Nanobody variants against a PPC domain-containing protein from Bacillota

The target is a PPC domain-containing protein from Bacillota, possibly one domain of a longer chain: MSEVRVNYACGTPGKMIAARILPGTDLLTGLEQICDQNGVKYGAVNCFGSFSAAGYMYLVPMDAKVGAGYGDVIKQEGPIEFLSGTGIITQTDKGVTELHFHGTMCDKEGTVFGGHIVKGQCPVLTTVDVVIQEAKGVEMIRKYDEETDLTQVFVAEK

The starting binder is a nanobody (VHH) of 118 residues: DVQLVESGGGLVQPGGSLRLSCVASGFPLQKRFVGWVRQAPGKGLEWVSEIDHEMNIRYADSVKGRFAISRDNAKNTLYLQMNRLKPEDTAVYYCARGENSVDDFDYAGQGTQVTVSS

Modelled complex:
Amino acid sequence: MSEVRVNYACGTPGKMIAARILPGTDLLTGLEQICDQNGVKYGAVNCFGSFSAAGYMYLVPMDAKVGAGYGDVIKQEGPIEFLSGTGIITQTDKGVTELHFHGTMCDKEGTVFGGHIVKGQCPVLTTVDVVIQEAKGVEMIRKYDEETDLTQVFVAEK
Amino acid sequence: DVQLVESGGGLVQPGGSLRLSCVASGFPLQKRFVGWVRQAPGKGLEWVSEIDHEMNIRYADSVKGRFAISRDNAKNTLYLQMNRLKPEDTAVYYCARGENSVDDFDYAGQGTQVTVSS
């Protein structure tokens, strides 16, 4: 039987936040501010909308411990449909809120693209509509992971 | 062997600019927290700026808006563009690598001196 390798913690839902990111605001900057202003340190985010421009990156083959890594940041000029975005709200080991956030998008020709969303490079065009769900009783902390030779989110009960 | 080699320091007048470079070997820059720390005369180390593997870019408050960090993955080289330099920016600047921040670096270069004076 194949070994199932998981690490998890059980918690309970905290507050739920419905929000809209307004035109001109960078998506991740806006989300982090909402989390900070409401004391949400750990949780999940789901959203969609539009961008006037986007910066993103995705995995490419690489001489690395896991055989892959992020390539260069790709910058896409708008208008962009932001078809779906999902993220995990985490803290750095210094207590700074950072989202691990991926999205899918399409351009005016309908070509679909996306990956890891780069903070500071995705200003909202018309709206991004958001739901945030806080996770209580758990911690999600970014730490170096020797197995992957990368910083990963470590999950523990609080 | 992990090695970080800084260059680009020098003497400059207040208001001037310098561009620091750091060539890394023994690891790909894009996989680690990499950045700059500095040590002013008679002072401890000060964290200045960093880039992580997810392209999160961070600056100390004292340099925001004046310094710009960047990375060229193909050349495995890290840069720090320093504009509107002030006398308090005088320091030895070290290129550093860390696991979760360059504030707790595991490797640093030999440093390059930046002197801002009239």

The site spans several strands and loops of the target. It offers nonpolar surface at Met62, Ala64 and Leu150, and again at Met57, Val73 and Val118. Its polar and charged residues include Asp93, Lys94, Glu98, Arg142, Tyr144, Asp149 and Thr151. Both chains are numbered sequentially, so nanobody positions do not follow an antibody numbering scheme.

All structures and binding outcomes here are computed predictions, and none comes from an experiment. Each round makes one swap in the binder and compares the result with the reference, the best design up to that point.

Round 1 makes Ser101Trp in the starting design, and predicted binding stays about the same. The serine only grazes target Lys94, whereas the tryptophan rests against it and hydrogen bonds to target Asp93. Binder Asn100 also gains a hydrogen bond to target Thr151. These additions bring no clear benefit, so the starting design remains the reference.

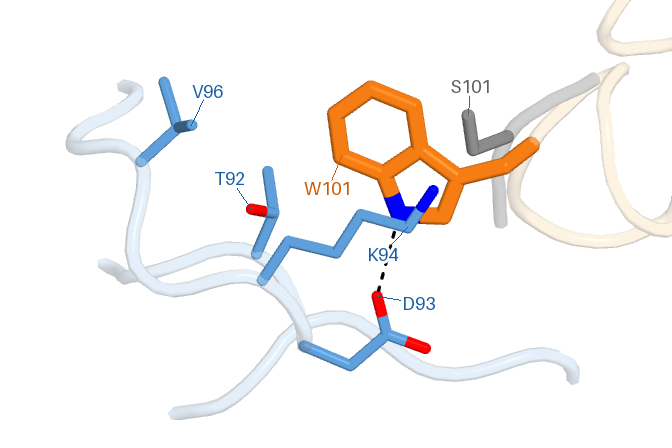
Ser101Trp beside target Asp93 and Lys94, with the old side chain in gray, the new one in orange and target residues in blue. Throughout, dashed lines are the polar contacts of just the one model drawn; some don't hold up in repeat predictions, and the text doesn't count them.

In round 2, Arg58Gly leaves the modelled interaction essentially unchanged. Glycine gives up the arginine's salt bridge to target Glu98 and makes no lasting contact of its own. Elsewhere, binder His53 meets target Tyr70, while binder Glu99 loses its backbone hydrogen bond to target Thr151. The salt bridge appears dispensable, but with nothing gained overall, Arg58 stays.

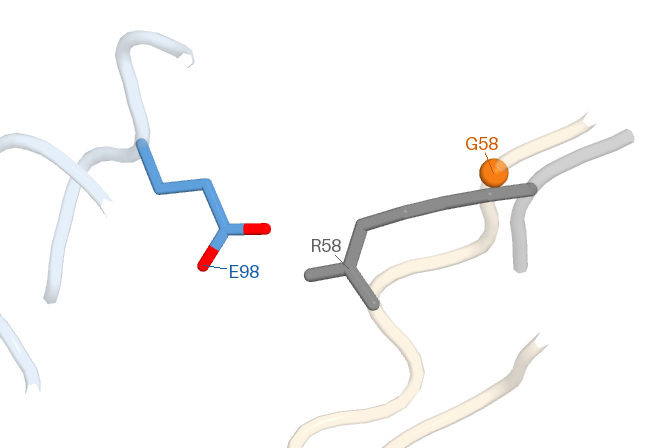
Arg58Gly, shown with target Glu98.

Round 3 tries Asp52Thr, which is about as likely to bind as the reference, by the model. The aspartate sits near another negative charge, target Glu98. Threonine removes that pairing without forming a stable contact, which suggests that any repulsion here costs little. The swap is not kept.

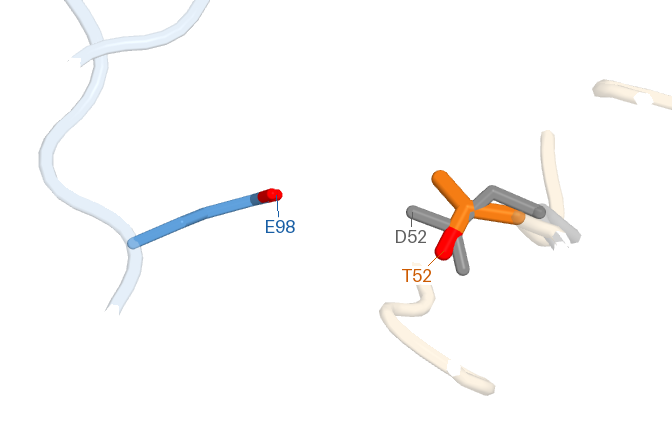
Target Glu98 and the binder swap Asp52Thr.

Arg32Lys, in round 4, gives a better predicted binder and becomes the reference. Lysine preserves the salt bridge to target Asp149 but lacks the arginine's contact with target Tyr144. Binder Met55 now reaches target Val118, and binder Asn100 trades a hydrogen bond to the backbone of target Tyr144 for one to target Thr151. Binder Glu99 also comes near the like charge of Asp149. The smaller cationic group may let neighbouring residues settle more favorably, though no single contact accounts for the gain.

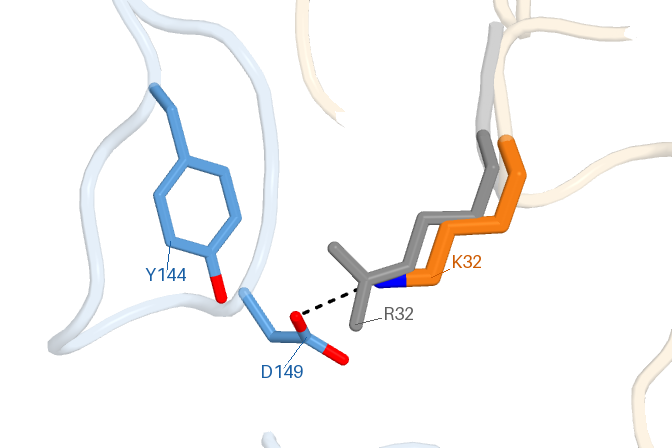
Arg32Lys with target Tyr144 and Asp149.

Round 5 introduces Asn100Pro, which is predicted to destabilize the complex severely. The asparagine hydrogen bonds to target Asp93, Thr151 and the backbone of Arg142, and lies against target Lys143. With proline, the nanobody cannot be placed reliably on the target, so there are no new contacts to compare. Proline has no side-chain amide and restricts the backbone, and either property could undo this loop's fit. Asn100 is retained.

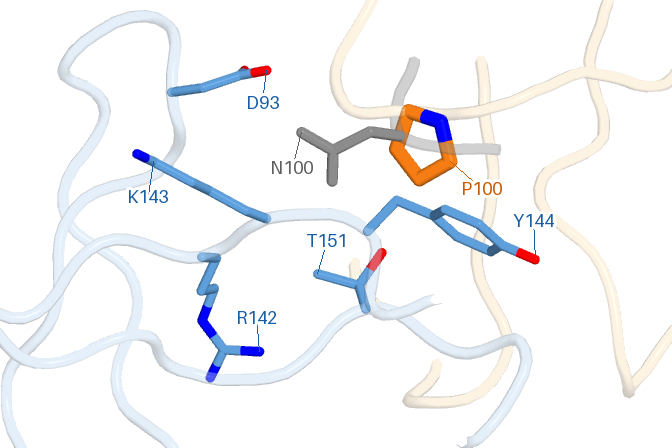
Asn100Pro among target Asp93, Arg142, Lys143, Tyr144 and Thr151.

With Lys31Met in round 6, the modelled interaction gets stronger. In the reference, the lysine touches only target Ala64. Methionine keeps that contact and extends across target Met62, Gly69 and Leu150, and binder Glu99 is no longer close to target Asp149. A flexible, uncharged side chain probably suits this nonpolar patch because it can be buried without stripping water from a charge. The new reference carries Lys31Met/Arg32Lys.

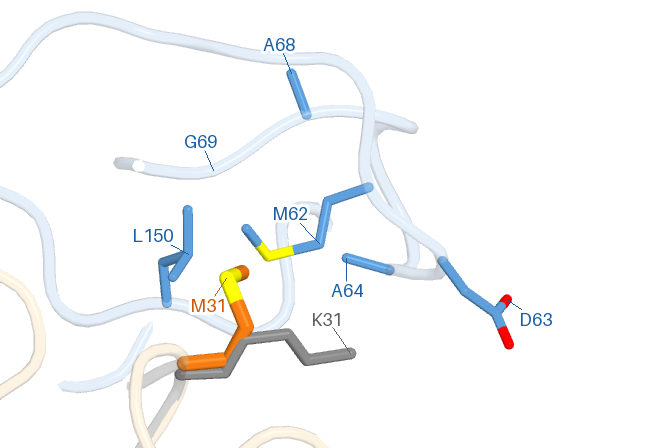
Lys31Met with target residues including Met62, Ala64, Gly69 and Leu150.

His53Arg makes a poorer predicted binder in round 7 and is dropped. Histidine sits against target Leu150 and Thr151, while arginine keeps the first contact and hydrogen bonds to the threonine. Some contacts form elsewhere, but binder Met31 loses target Gly69, binder Phe33 loses target Thr151, and binder Glu54 loses its backbone hydrogen bond to target His116. Binder Glu99 again approaches target Asp149. The longer side chain seems to disturb the fit of its neighbours.

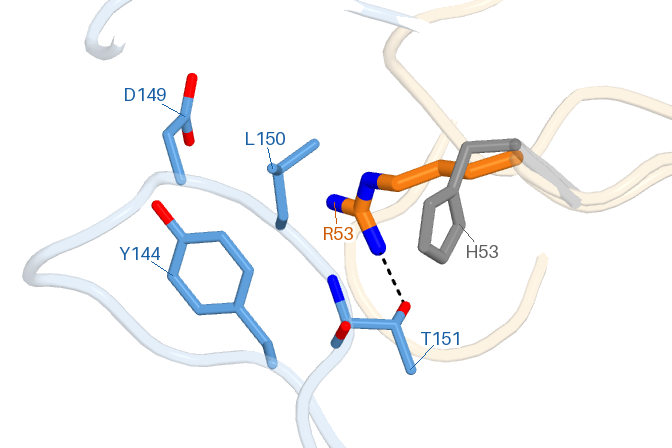
His53Arg alongside target Tyr144, Asp149, Leu150 and Thr151.

Round 8 reverses a charge with Glu54Arg, and predicted binding holds level. Both residues touch target His116 and hydrogen bond to it through their backbone. The glutamate's salt bridge to target Arg142 gives way to a pairing of like charges, but the arginine adds contact with target His100 and hydrogen bonds to target Gln152 and the Thr151 backbone. Target Arg142 now pairs with binder Asp52 and lies near binder Arg58. Gains and losses may cancel, and Glu54 stays.

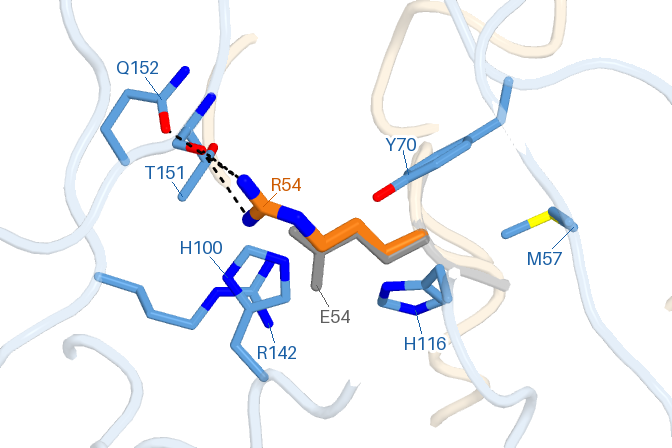
Glu54Arg amid target His100, His116, Arg142, Thr151 and Gln152.

In round 9, Met55Phe is predicted neither to stabilize nor to destabilize the complex. The ring covers the same target residues as the methionine: Met57, Val73 and Val118. This patch appears to accept either a flexible or an aromatic hydrophobic group. The reference keeps Met55.

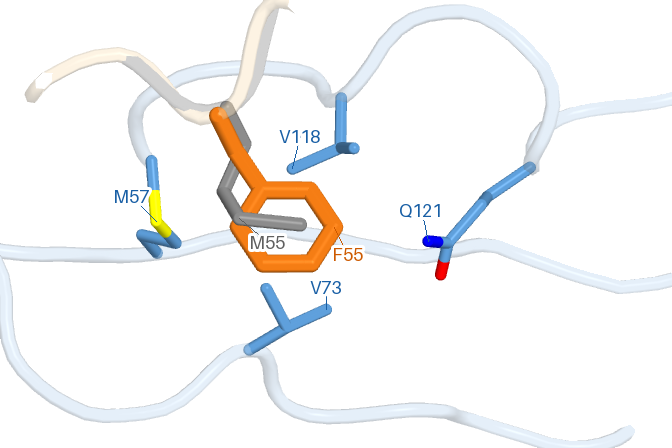
Met55Phe with target Met57, Val73, Val118 and Gln121.

Ser101Met, in round 10, is less likely to bind, by the model, and is set aside. In the current reference, the serine hydrogen bonds to target Lys94. Methionine merely leans on that lysine, and binder Asn100 loses its hydrogen bond to the backbone of target Arg142. Since tryptophan is tolerated in round 1, albeit in a different background, bulk alone is an unlikely cause. The ability to donate a hydrogen bond, which serine and tryptophan share, may matter more.

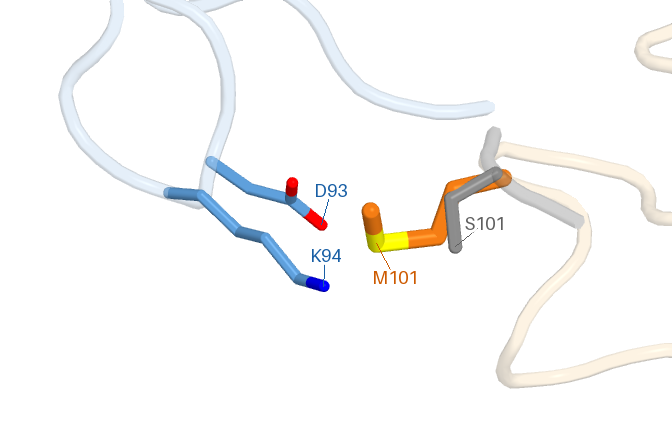
Ser101Met next to target Asp93 and Lys94.

Round 11 tests Glu54His, with no appreciable change in the modelled interaction. Histidine replaces the salt bridge to target Arg142 with a hydrogen bond and nestles among target Tyr70, His100 and His116. The backbone hydrogen bond to His116 is lost, as is the contact between binder Phe33 and target Thr151. Broader packing may offset these losses, and the reference stands.

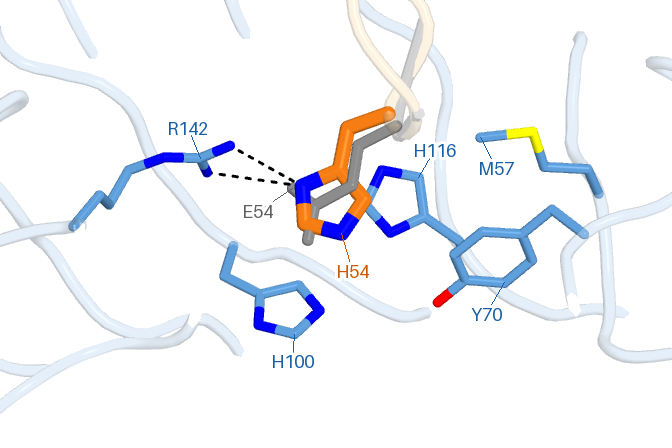
Glu54His with target Tyr70, His100, His116 and Arg142.

With Asn100Phe in round 12, the modelled interaction gets weaker. The ring lies against target Tyr144 but cannot reproduce the asparagine's hydrogen bonds to target Asp93, Thr151 and the Arg142 backbone. Contact with target Lys143 also goes, and binder Glu99 moves near target Asp149. Together with the proline result, this suggests that the small amide's hydrogen bonds are hard to replace. Asn100 remains.

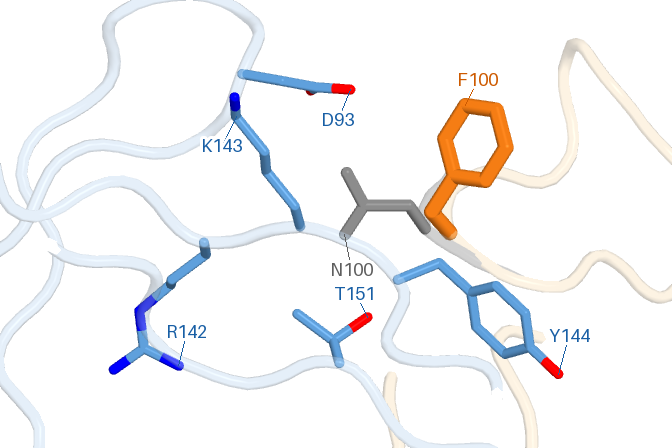
Asn100Phe surrounded by target Asp93, Arg142, Lys143, Tyr144 and Thr151.

Phe33His yields a comparable predicted binder in round 13. Phenylalanine makes a nonpolar contact with target Thr151, and histidine hydrogen bonds to it instead. Threonine offers both a methyl and a hydroxyl group, which may be why either ring serves. The swap is not carried forward.

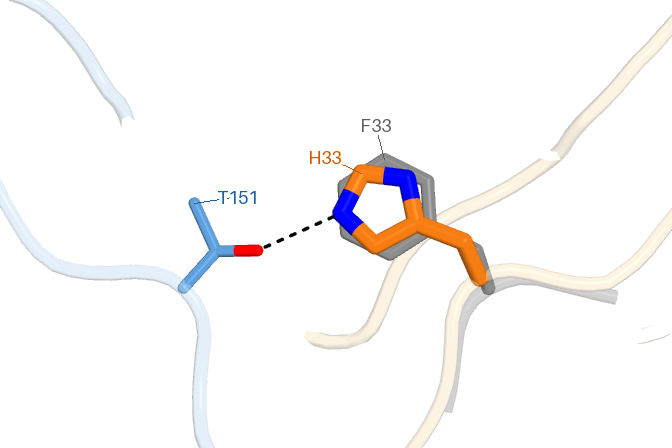
Phe33His, shown with target Thr151.

Round 14 brings Glu99Arg, which is predicted to stabilize the complex and joins Lys31Met/Arg32Lys in the reference. Old and new residues both rest on target Tyr144 and use their backbone to hydrogen bond to target Thr151, so direct contacts do not explain the gain. Electrostatics is a plausible cause. The glutamate comes near target Asp149 in several earlier models, though not in the reference just replaced, and a positive charge should suit that neighbourhood better.

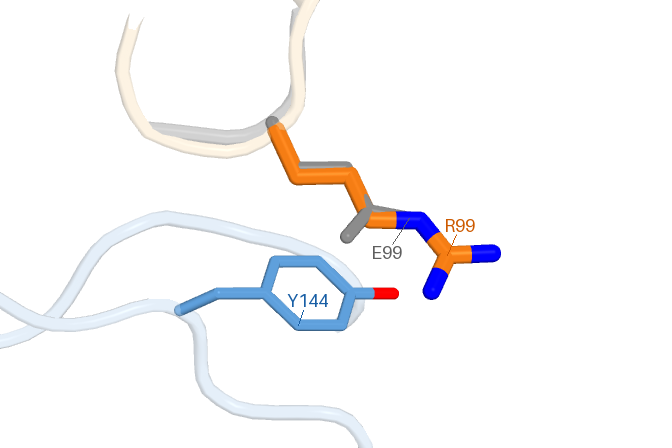
Target Tyr144 and the binder swap Glu99Arg.

In round 15, Glu54Leu is about as likely to bind as the reference, by the model, and is not adopted. Leucine forfeits the salt bridge to target Arg142 and picks up target Tyr70, while keeping both the contact with target His116 and the backbone hydrogen bond to it. As with arginine and histidine here, other contacts seem able to stand in for the salt bridge.

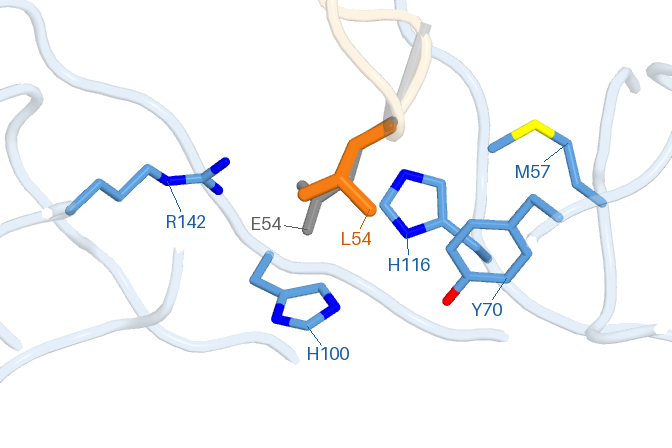
Glu54Leu among target Tyr70, His100, His116 and Arg142.

Arg99Lys, in round 16, makes little difference to predicted binding. Lysine retains the contact with target Tyr144 and the backbone hydrogen bond to target Thr151, although binder Met55 slips away from target Val118. The tie fits the idea that charge matters more at this position than the particular shape of arginine. The reference keeps Arg99.

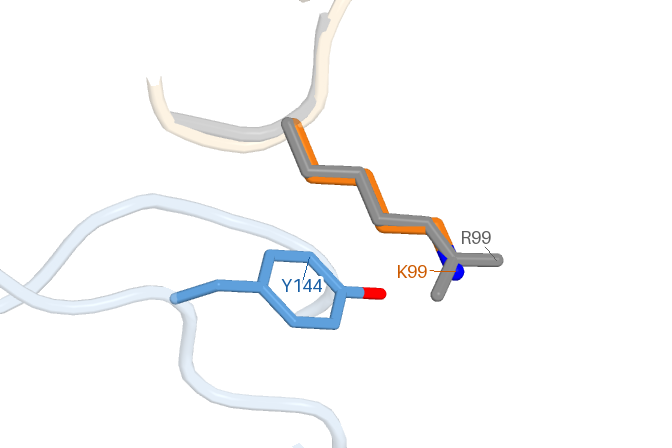
Arg99Lys beside target Tyr144.

The best design overall is Lys31Met/Arg32Lys/Glu99Arg. It is a far better predicted binder than the start, and its interface is modelled with moderate confidence.

Its sequence is: DVQLVESGGGLVQPGGSLRLSCVASGFPLQMKFVGWVRQAPGKGLEWVSEIDHEMNIRYADSVKGRFAISRDNAKNTLYLQMNRLKPEDTAVYYCARGRNSVDDFDYAGQGTQVTVSS

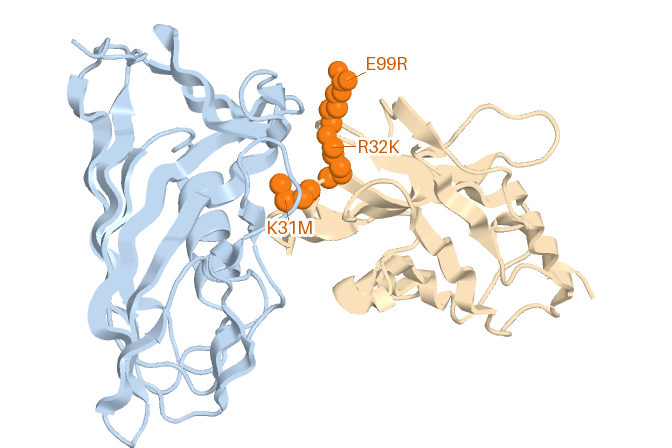
The whole final complex, with the target in pale blue, the binder in pale orange and the side chains of Lys31Met/Arg32Lys/Glu99Arg as orange spheres.

Against this target, the predictions favor a binder that covers the nonpolar patches and brings positive charge toward target Asp149. At binder position 31 they prefer methionine to lysine, lying across target Met62, Ala64, Gly69 and Leu150. Binder position 55 covers the other patch about equally well with methionine or phenylalanine. At binder position 32, lysine is favored over arginine as the partner for Asp149, and at position 99 arginine is favored over glutamate, with lysine a comparable alternative.

The predictions also favor keeping binder Asn100 with its hydrogen bonds, His53 against target Leu150 and Thr151, and a side chain that can hydrogen bond at binder position 101. The binder residues they count against are proline above all at 100, along with phenylalanine there, arginine at 53 and methionine at 101. There is more freedom at binder positions 33, 52, 54 and 58, where every swap tried leaves predicted binding about the same, even when it removes a salt bridge.